The binder covers a mostly helical surface of its target, a nucleotidyl transferase AbiEii/AbiGii toxin family protein. Leucine, methionine and isoleucine side chains form one hydrophobic patch, two neighboring phenylalanines form another, and charged residues lie around them. The binder is a 74-residue minibinder that meets this surface with two helices.

Target sequence: MKTLDIKLMKKFLKLAGSELAGEWLLVGGTLLPAIGLLVRTTVDIDIVGLGPKERAQTLELMQIADKLGLSIESINQAAAFFLKNVKHQKSDLIPIVKGPKATVFRPSVWLYWSLKIKRLSESDLIDCKEYFQFCRNSGDEIEIKALKQLVVSTARKTAEADRTARLQSLLRLL

Starting binder sequence: MKEEKKKVLKQIKEMEKQIRKNAKDFTKELEELEKSGGSSEEEALKFHEEAQKFIQREYKTLKKLEKQYEELSQ

Predicted starting complex, target first:
């Protein structure tokens, strides 16, 4: 079993750009090592095809996993089900790889938080904070008011005290 | 030996085509399931997981064929 480190993620991104077609979004905990942040180890690559033609490239994803010495289950598109519930703009997709056949994007901080905020586990909270700092340091345009609105609206819907405390922790970062 | 190698290569290409077709068909079926309004998020996720398991089994068969091809090439 191989864990995902920065070096392996760079190899993945190169293969994705050359072996996949179309537009892809890298999400979840695997986003952080892909941008050079070692917050935790992970064994899965969470990537989502942005259209149905992309999402149907299951064979190509398994072939990439094989080339990297990963199990074929390591690259998955389960995040697609959360992404469909989040209405995002073109500006929420920031390219990190522009290959001959495919472009791989990272999300804006707003999109990343939107995908994590319904559950917002302790690890999700850490990831959201780390990604916010990365996006700020990268000079991304960050809509602070939109992030506050996202967190506040989610807190209104939450009855669980632990998750409310984690949401307040995100607000303090803003 | 060369004829056997050609037969295995044809089987590999046919399996790749079948996997691509199934992946395309499952993606289309998932989209239609989500549009119907009668499916829950849980039902759509379960369909996705079942489809993934099916294609993963087909991929393992493909890998066995590729191994046979490599052995015939030695």
């Amino acid at each position: 079993m191989k864990t995902l480190d920065i070096k392996l993620m760079k190899k993945f991104l190169k293969l994705a750009g050359s072996e996949l077609a179309g537009e892809w979004l890298l999400v979840g905990g695997t986003l952080l090592p892909a941008i050079g942040l070692l917050v935790r180890t992970t064994v899965d690559i969470d990537i989502v095809g942005l259209g149905p033609k992309e999402r149907a490239q299951t064979l190509e994803l398994m072939q990439i996993a094989d080339k990297l010495g990963l199990s074929i289950e390591s690259i998955n598109q389960a995040a697609a089900f959360f992404l469909k519930n989040v209405k995002h703009q073109k500006s929420d997709l920031i390219p990190i790889v522009k290959g001959p056949k495919a472009t791989v994007f990272r999300p804006s901080v707003w999109l990343y938080w939107s995908l994590k905020i319904k559950r917002l586990s302790e690890s999700d909270l850490i990831d959201c904070k780390e990604y916010f700092q990365f996006c700020r340091n990268s000079g991304d345009e960050i809509e602070i008011k939109a992030l506050k609105q996202l967190v506040v609206s989610t807190a209104r819907k939450t009855a669980e005290a632990d998750r409310t405390a984690r949401l307040q922790s995100l607000l303090r970062l803003l | 030996m060369k004829e056997e190698k050609k037969k295995v290569l044809k089987q590999i290409k046919e399996m790749e085509k079948q996997i691509r077709k199934n992946a395309k068909d499952f993606t289309k079926e998932l989209e239609e399931l989500e549009k119907s309004g009668g499916s829950s998020e849980e039902e759509a996720l379960k369909f996705h997981e079942e489809a993934q398991k099916f294609i993963q089994r087909e991929y393992k068969t493909l890998k066995k064929l590729e191994k046979q091809y490599e052995e015939l090439s030695q």

All structures here are modeled, and the effects on binding are estimates that no experiment has tested. Each candidate adds mutations to the current lead, the best binder so far, which is initially the starting design.

## Candidate 1

A23M+L62F gives a much poorer predicted binder than the starting design. On helix 1, binder A23 rests against target A56, and the longer methionine also reaches target T58, which binder I55 no longer contacts. Binder position 62 only grazes the target with either side chain. Crowding at position 23 is a plausible cause, although the two mutations cannot be separated.

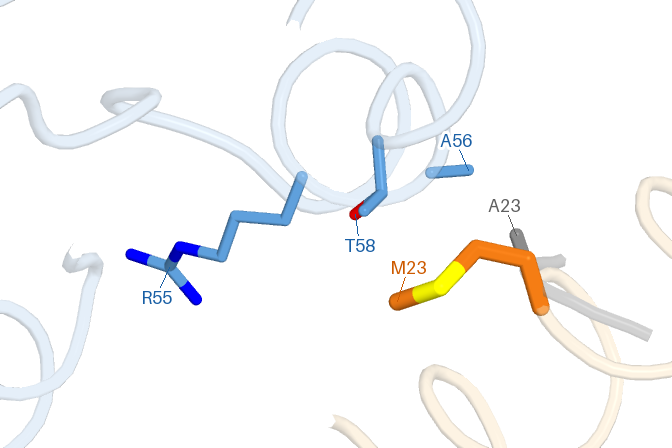
A23M beside target R55, A56 and T58, with the old side chain in gray, the new one in orange and target residues in blue. In every panel, a dashed line is a polar contact in that particular model; the discussion ignores those that don't recur across predictions.

## Candidate 2

L30F+E41D leaves predicted binding about the same, so the starting design stays. Binder position 30 lies against target F81 as either leucine or phenylalanine. On helix 2, E41 skims target F81, F82 and N85, whereas the shorter aspartate settles against F81 with no evident benefit.

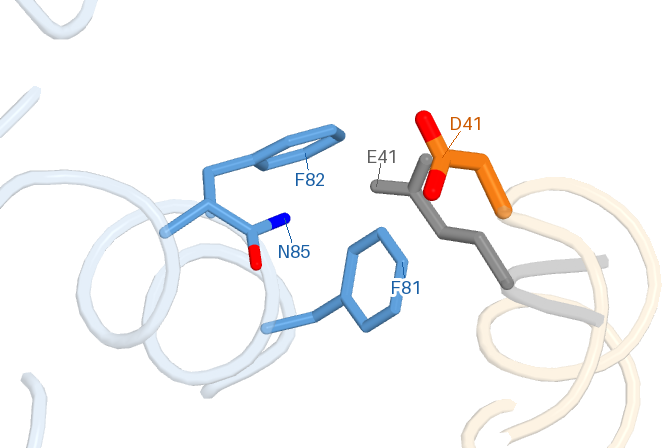
E41D with target F81, F82 and N85.

## Candidate 3

With E34M+E41R, the design is a comparable predicted binder and is not kept. Binder E34 forms a salt bridge with target K84. Methionine gives up that charge pair but touches target F81 and K84 and makes a backbone hydrogen bond with the latter, which may compensate. Binder position 41 stays at the fringe despite its reversed charge.

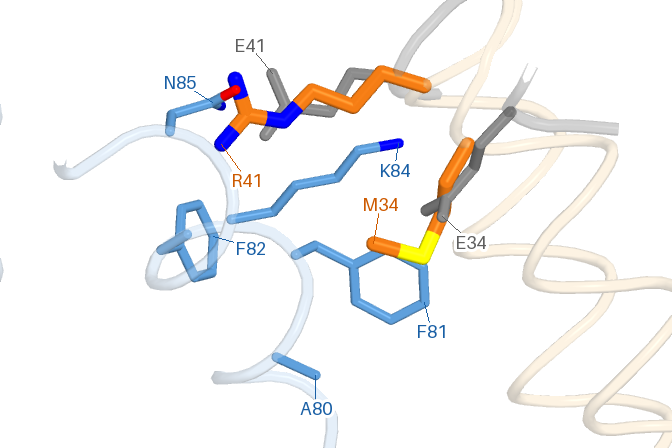
E34M and E41R with target A80, F81, F82, K84 and N85.

## Candidate 4

E16L+T27W is neither a better nor a poorer predicted binder, and the current lead stands. Leucine preserves the contact of binder E16 with target L59. Where binder T27 touches target P52, tryptophan spreads over target R55, Q77, A80 and F81 and hydrogen bonds to the R55 backbone. However, binder E31, E34 and I55 each lose a contact, so the large ring may cost as much as it adds.

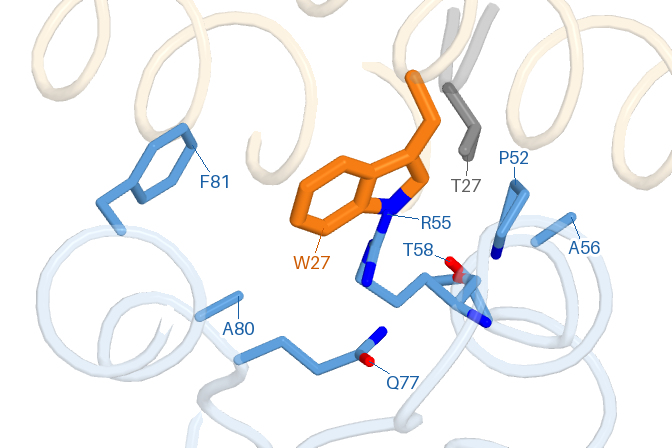
T27W among target P52, R55, A56, T58, Q77, A80 and F81.

## Candidate 5

E34V+L45H+Y59W makes a far poorer predicted binder. Binder Y59, on helix 2, lies against target L59, M62, Q63 and I72 and hydrogen bonds to target D66. Tryptophan retains most of these neighbors but loses D66, suggesting that the tyrosine hydroxyl matters. Binder V34 also trades the salt bridge with target K84 for contact with F82, and binder position 45 moves from target F81 to A78, so the cause may be shared.

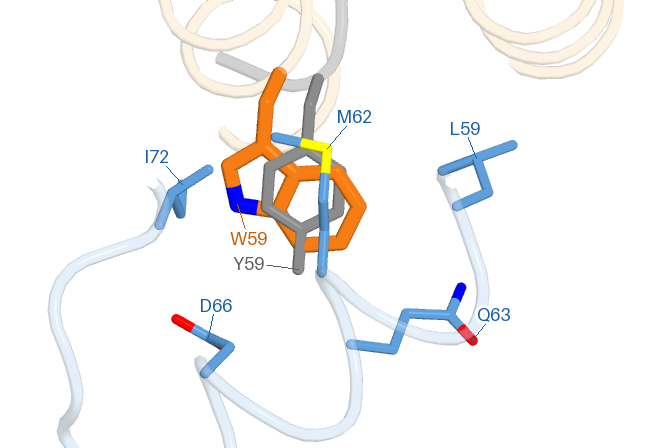
Y59W with target L59, M62, Q63, D66 and I72.

## Candidate 6

The combination E16F+A44V+K63Y is a much poorer predicted binder. In the current lead, binder E16 touches target L59, binder A44 touches target F81, and binder K63 pairs with target D66. Tyrosine cannot supply that salt bridge, but the candidate has no reliably modeled position on the target, so its contacts cannot explain the result.

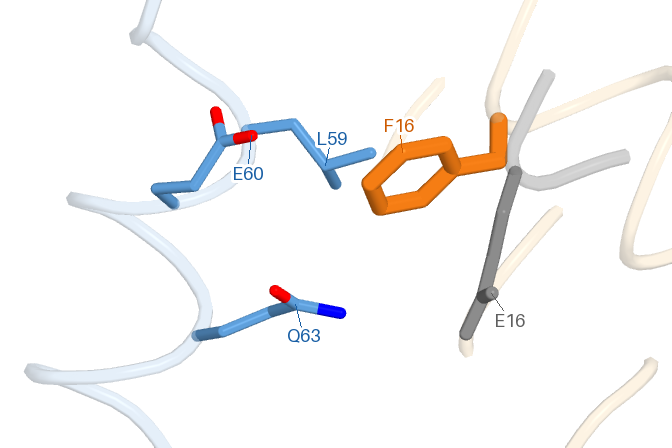
E16F near target L59, E60 and Q63.

## Candidate 7

Predicted binding hardly changes with L45A+I55H, and neither mutation is retained. Alanine gives up most of the contact between binder L45 and target F81, while histidine takes over the place of binder I55 against target T58 and M62. A large side chain at position 45 therefore seems dispensable here.

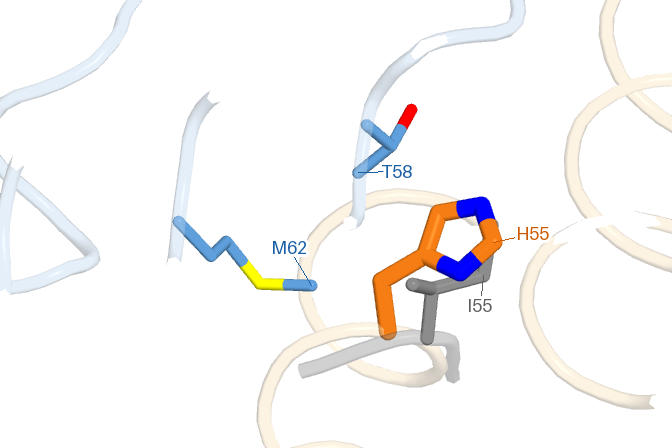
I55H beside target T58 and M62.

## Candidate 8

E16K+Q52M yields a better predicted binder and becomes the current lead. Binder Q52 has no consistent partner, whereas methionine reaches target T58, and nearby binder Q56 gains contact with target M62. A flexible, nonpolar side chain may fill out the edge of this hydrophobic patch. Binder K16 still touches target L59, and its positive charge may suit the neighboring target E60, although no salt bridge appears. Either mutation could be responsible, and both carry forward.

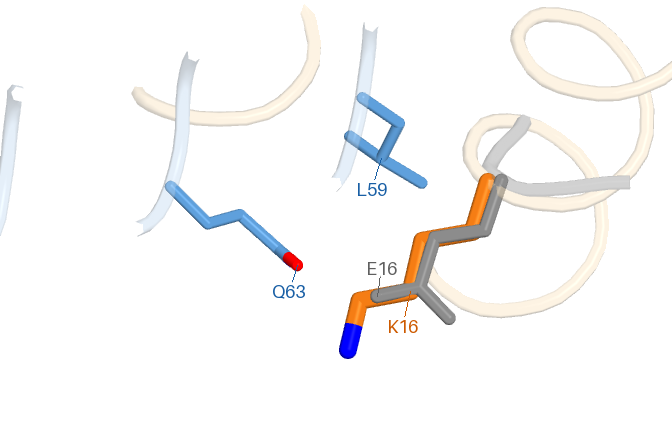
E16K with target L59 and Q63.

## Candidate 9

Against the new lead, A23L+L30N+Q56L is a far poorer predicted binder. Leucine at binder position 23 meets target T58 and L59 in place of A56, and binder I55 loses target T58, as it does with A23M. The repetition suggests that bulk here disturbs the fit. Binder N30 also puts a polar amide against target F81, while binder L56 keeps target I72 and E73 but loses M62.

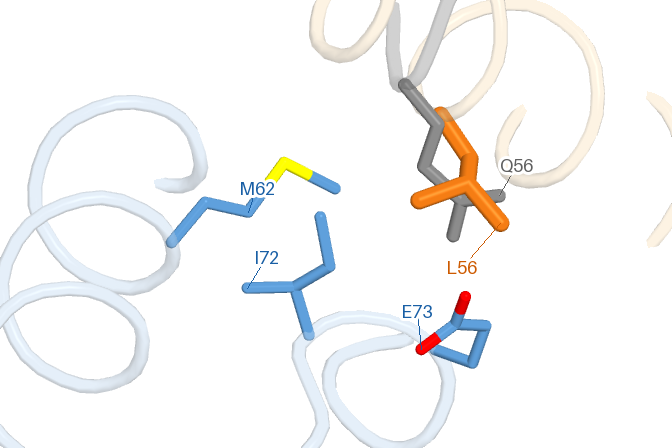
Q56L with target M62, I72 and E73.

## Candidate 10

I19V+K24V produces a poorer predicted binder. Binder position 19 still touches target L59, and binder position 24 goes from brushing target A56 to resting on it. These contacts do not explain the decline, although valine, one carbon smaller than isoleucine, may cover L59 less completely.

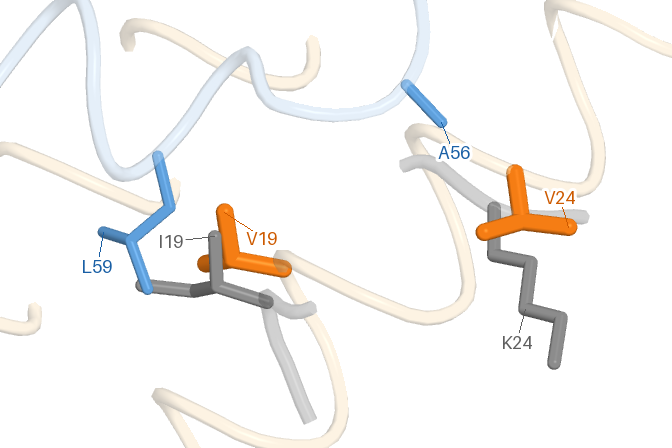
I19V and K24V beside target A56 and L59.

## Candidate 11

K24A+Q56I is about level with the current lead in predicted binding and is set aside. Binder position 24 remains marginal to target A56. Isoleucine at binder position 56 keeps target I72 and E73 but loses M62, and binder K60 loses target I72. The same losses occur in candidate 9, which points toward A23L or L30N as the main problem there.

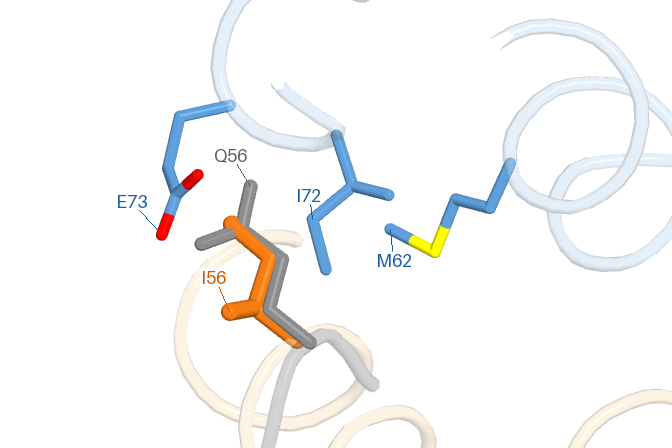
Q56I with target M62, I72 and E73.

## Candidate 12

Introducing R20K+A23G gives a much poorer predicted binder. Binder R20 both lies against target L59 and forms a salt bridge with target E60. Lysine keeps the charge but loses the bridge, perhaps because its reach is shorter. Glycine removes most of the contact with target A56 and generally destabilizes helices. Both mutations look modest, yet either could be costly.

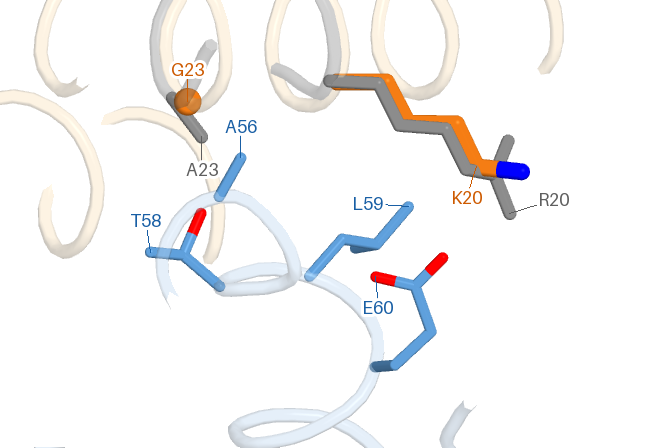
R20K and A23G with target A56, T58, L59 and E60.

## Candidate 13

R20Q+E34D+Y59W is a far poorer predicted binder than the current lead. Neutral glutamine cannot form the salt bridge with target E60, and tryptophan, though it touches target D66, again makes no hydrogen bond to it. Binder K60 also loses its pairing with target E73. Binder D34 does pair with target K84, but that apparently cannot offset the losses at these acidic residues.

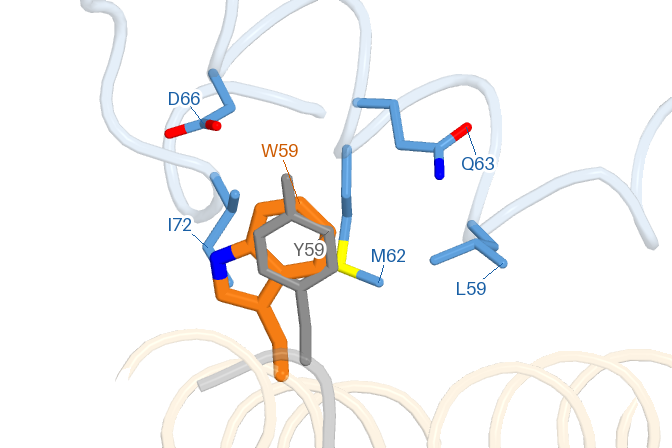
Y59W among target L59, M62, Q63, D66 and I72.

## Candidate 14

With E34K+Q56N+Y59A, the design becomes a much poorer predicted binder. Its placement on the target is uncertain, so only the old contacts can guide us. Alanine removes the ring that covers the patch around target M62, along with the hydrogen bond to target D66. Asparagine shortens a neighbor on that same patch, and lysine brings a positive charge to a position facing target K84.

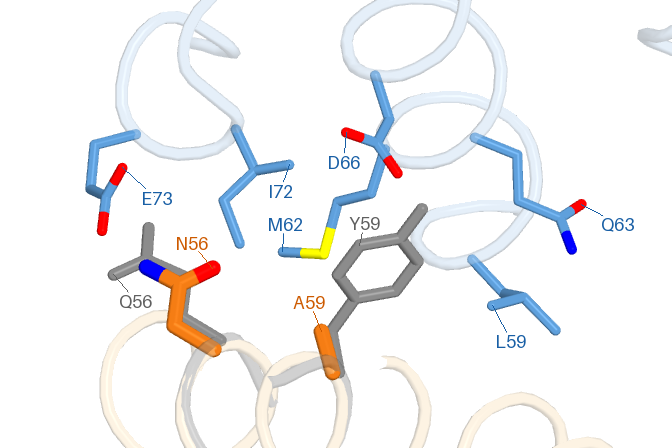
Y59A and Q56N, overlaid on the current lead's pose, with target L59, M62, Q63, D66, I72 and E73.

## Candidate 15

R20I+Y59A results in a far poorer predicted binder. No dependable bound arrangement emerges here either. The mutations remove the groups that bond to target E60 and D66, together with the tyrosine's broad contact surface. Every candidate that replaces binder R20 or Y59 fares badly, although each carries other changes too.

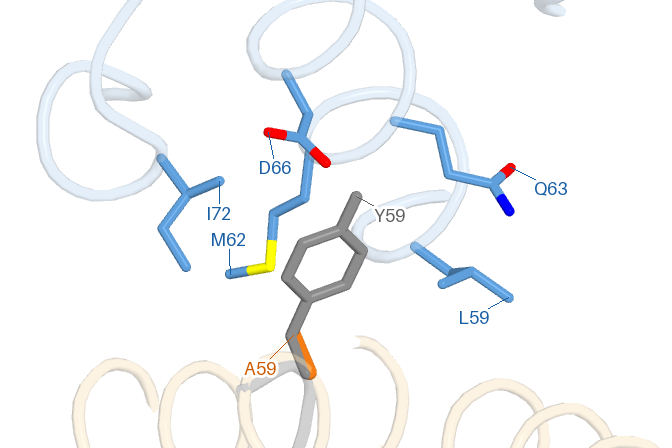
Y59A, superimposed on the current lead's pose, with target L59, M62, Q63, D66 and I72.

## Candidate 16

E34Y+E41A makes a similar predicted binder, leaving the current lead in place. Tyrosine touches target F81 and K84, as binder E34 does in this lead, while alanine gives up the contact of binder E41 with target F82. Binder E31 gains a salt bridge with target K84. As in candidates 2 and 3, this end of the interface seems to accept varied chemistry.

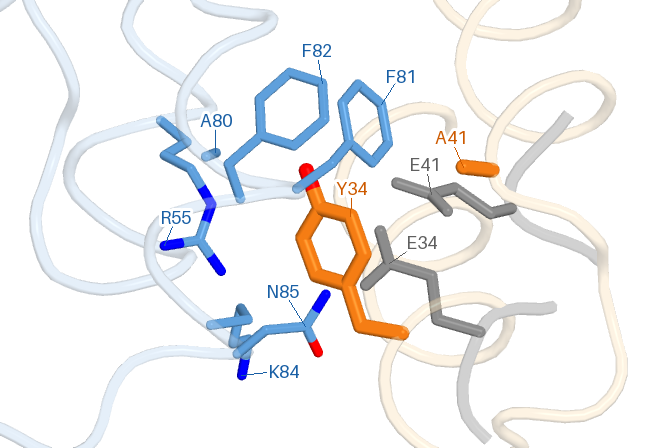
E34Y and E41A with target R55, A80, F81, F82, K84 and N85.

## Candidate 17

The mutations I19Q+K24H+M52F give a much poorer predicted binder. Polar glutamine largely loses the hydrophobic contact of binder I19 with target L59, and binder position 24 remains peripheral. Phenylalanine at binder position 52 meets target M62 and I75 instead of T58. Farther away, binder L30 and E34 lose target F81 and K84 respectively, so the binder may be shifting in response to the rigid ring, the loss of I19, or both.

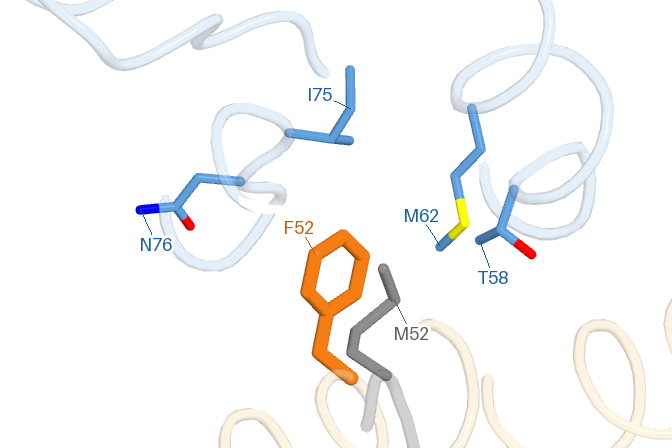
M52F with target T58, M62, I75 and N76.

## Candidate 18

E31D+E34H+K46D is a better predicted binder and takes over as the current lead. Binder E31 touches target P52 and pairs with target R55; aspartate leaves P52 and forms salt bridges with both target R55 and K84. Binder H34 keeps contact with target F81 and K84 and adds a hydrogen bond to target N85. These polar gains may outweigh the contacts that binder L30 and L45 lose with target F81. Binder position 46 has no lasting target contact before or after, though an indirect contribution cannot be excluded.

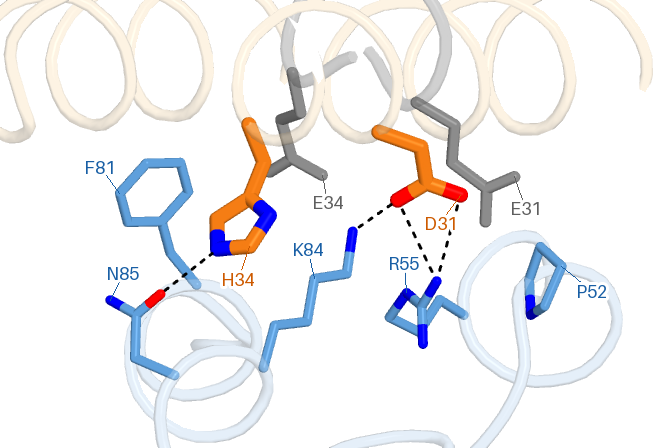
E34H and E31D with target P52, R55, F81, K84 and N85.

## What the target wants

The best design overall is candidate 18, which carries E16K+E31D+E34H+K46D+Q52M and is a better predicted binder than the starting design, with a confidently modeled interface.

Final binder sequence: MKEEKKKVLKQIKEMKKQIRKNAKDFTKELDELHKSGGSSEEEALDFHEEAMKFIQREYKTLKKLEKQYEELSQ

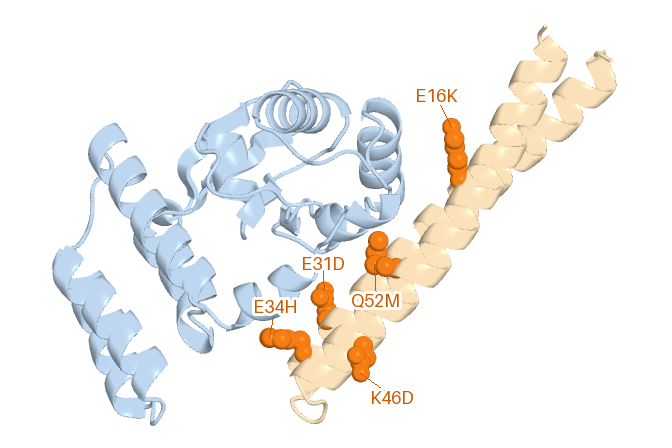
The final complex, with the target in pale blue, the binder in pale orange and side chains that differ from the start as orange spheres.

The predictions favor close coverage of the patch formed by target T58, L59, M62 and I72. The binder supplies isoleucine at 19, a small alanine at 23 beside the patch, a flexible methionine at 52 and a tyrosine at 59, whose ring covers nonpolar surface while its hydroxyl can reach target D66. Binder I55 and Q56 complete this region and tolerate some substitution.

Around the patch, the predictions favor complementary charges. Binder R20, K60 and K63 pair with target E60, E73 and D66 respectively, and lysine suits binder position 16. Near target F81, the preferred combination includes an aspartate at binder position 31 for target R55 and K84 and a histidine at 34 for target N85, while binder positions 41 and 45 are more permissive.

Because mutations always come in groups, these preferences are inferences. The changes to avoid, as far as the predictions go, are replacing binder Y59 or R20, enlarging binder A23 or reducing it to glycine, and making binder I19 smaller or polar.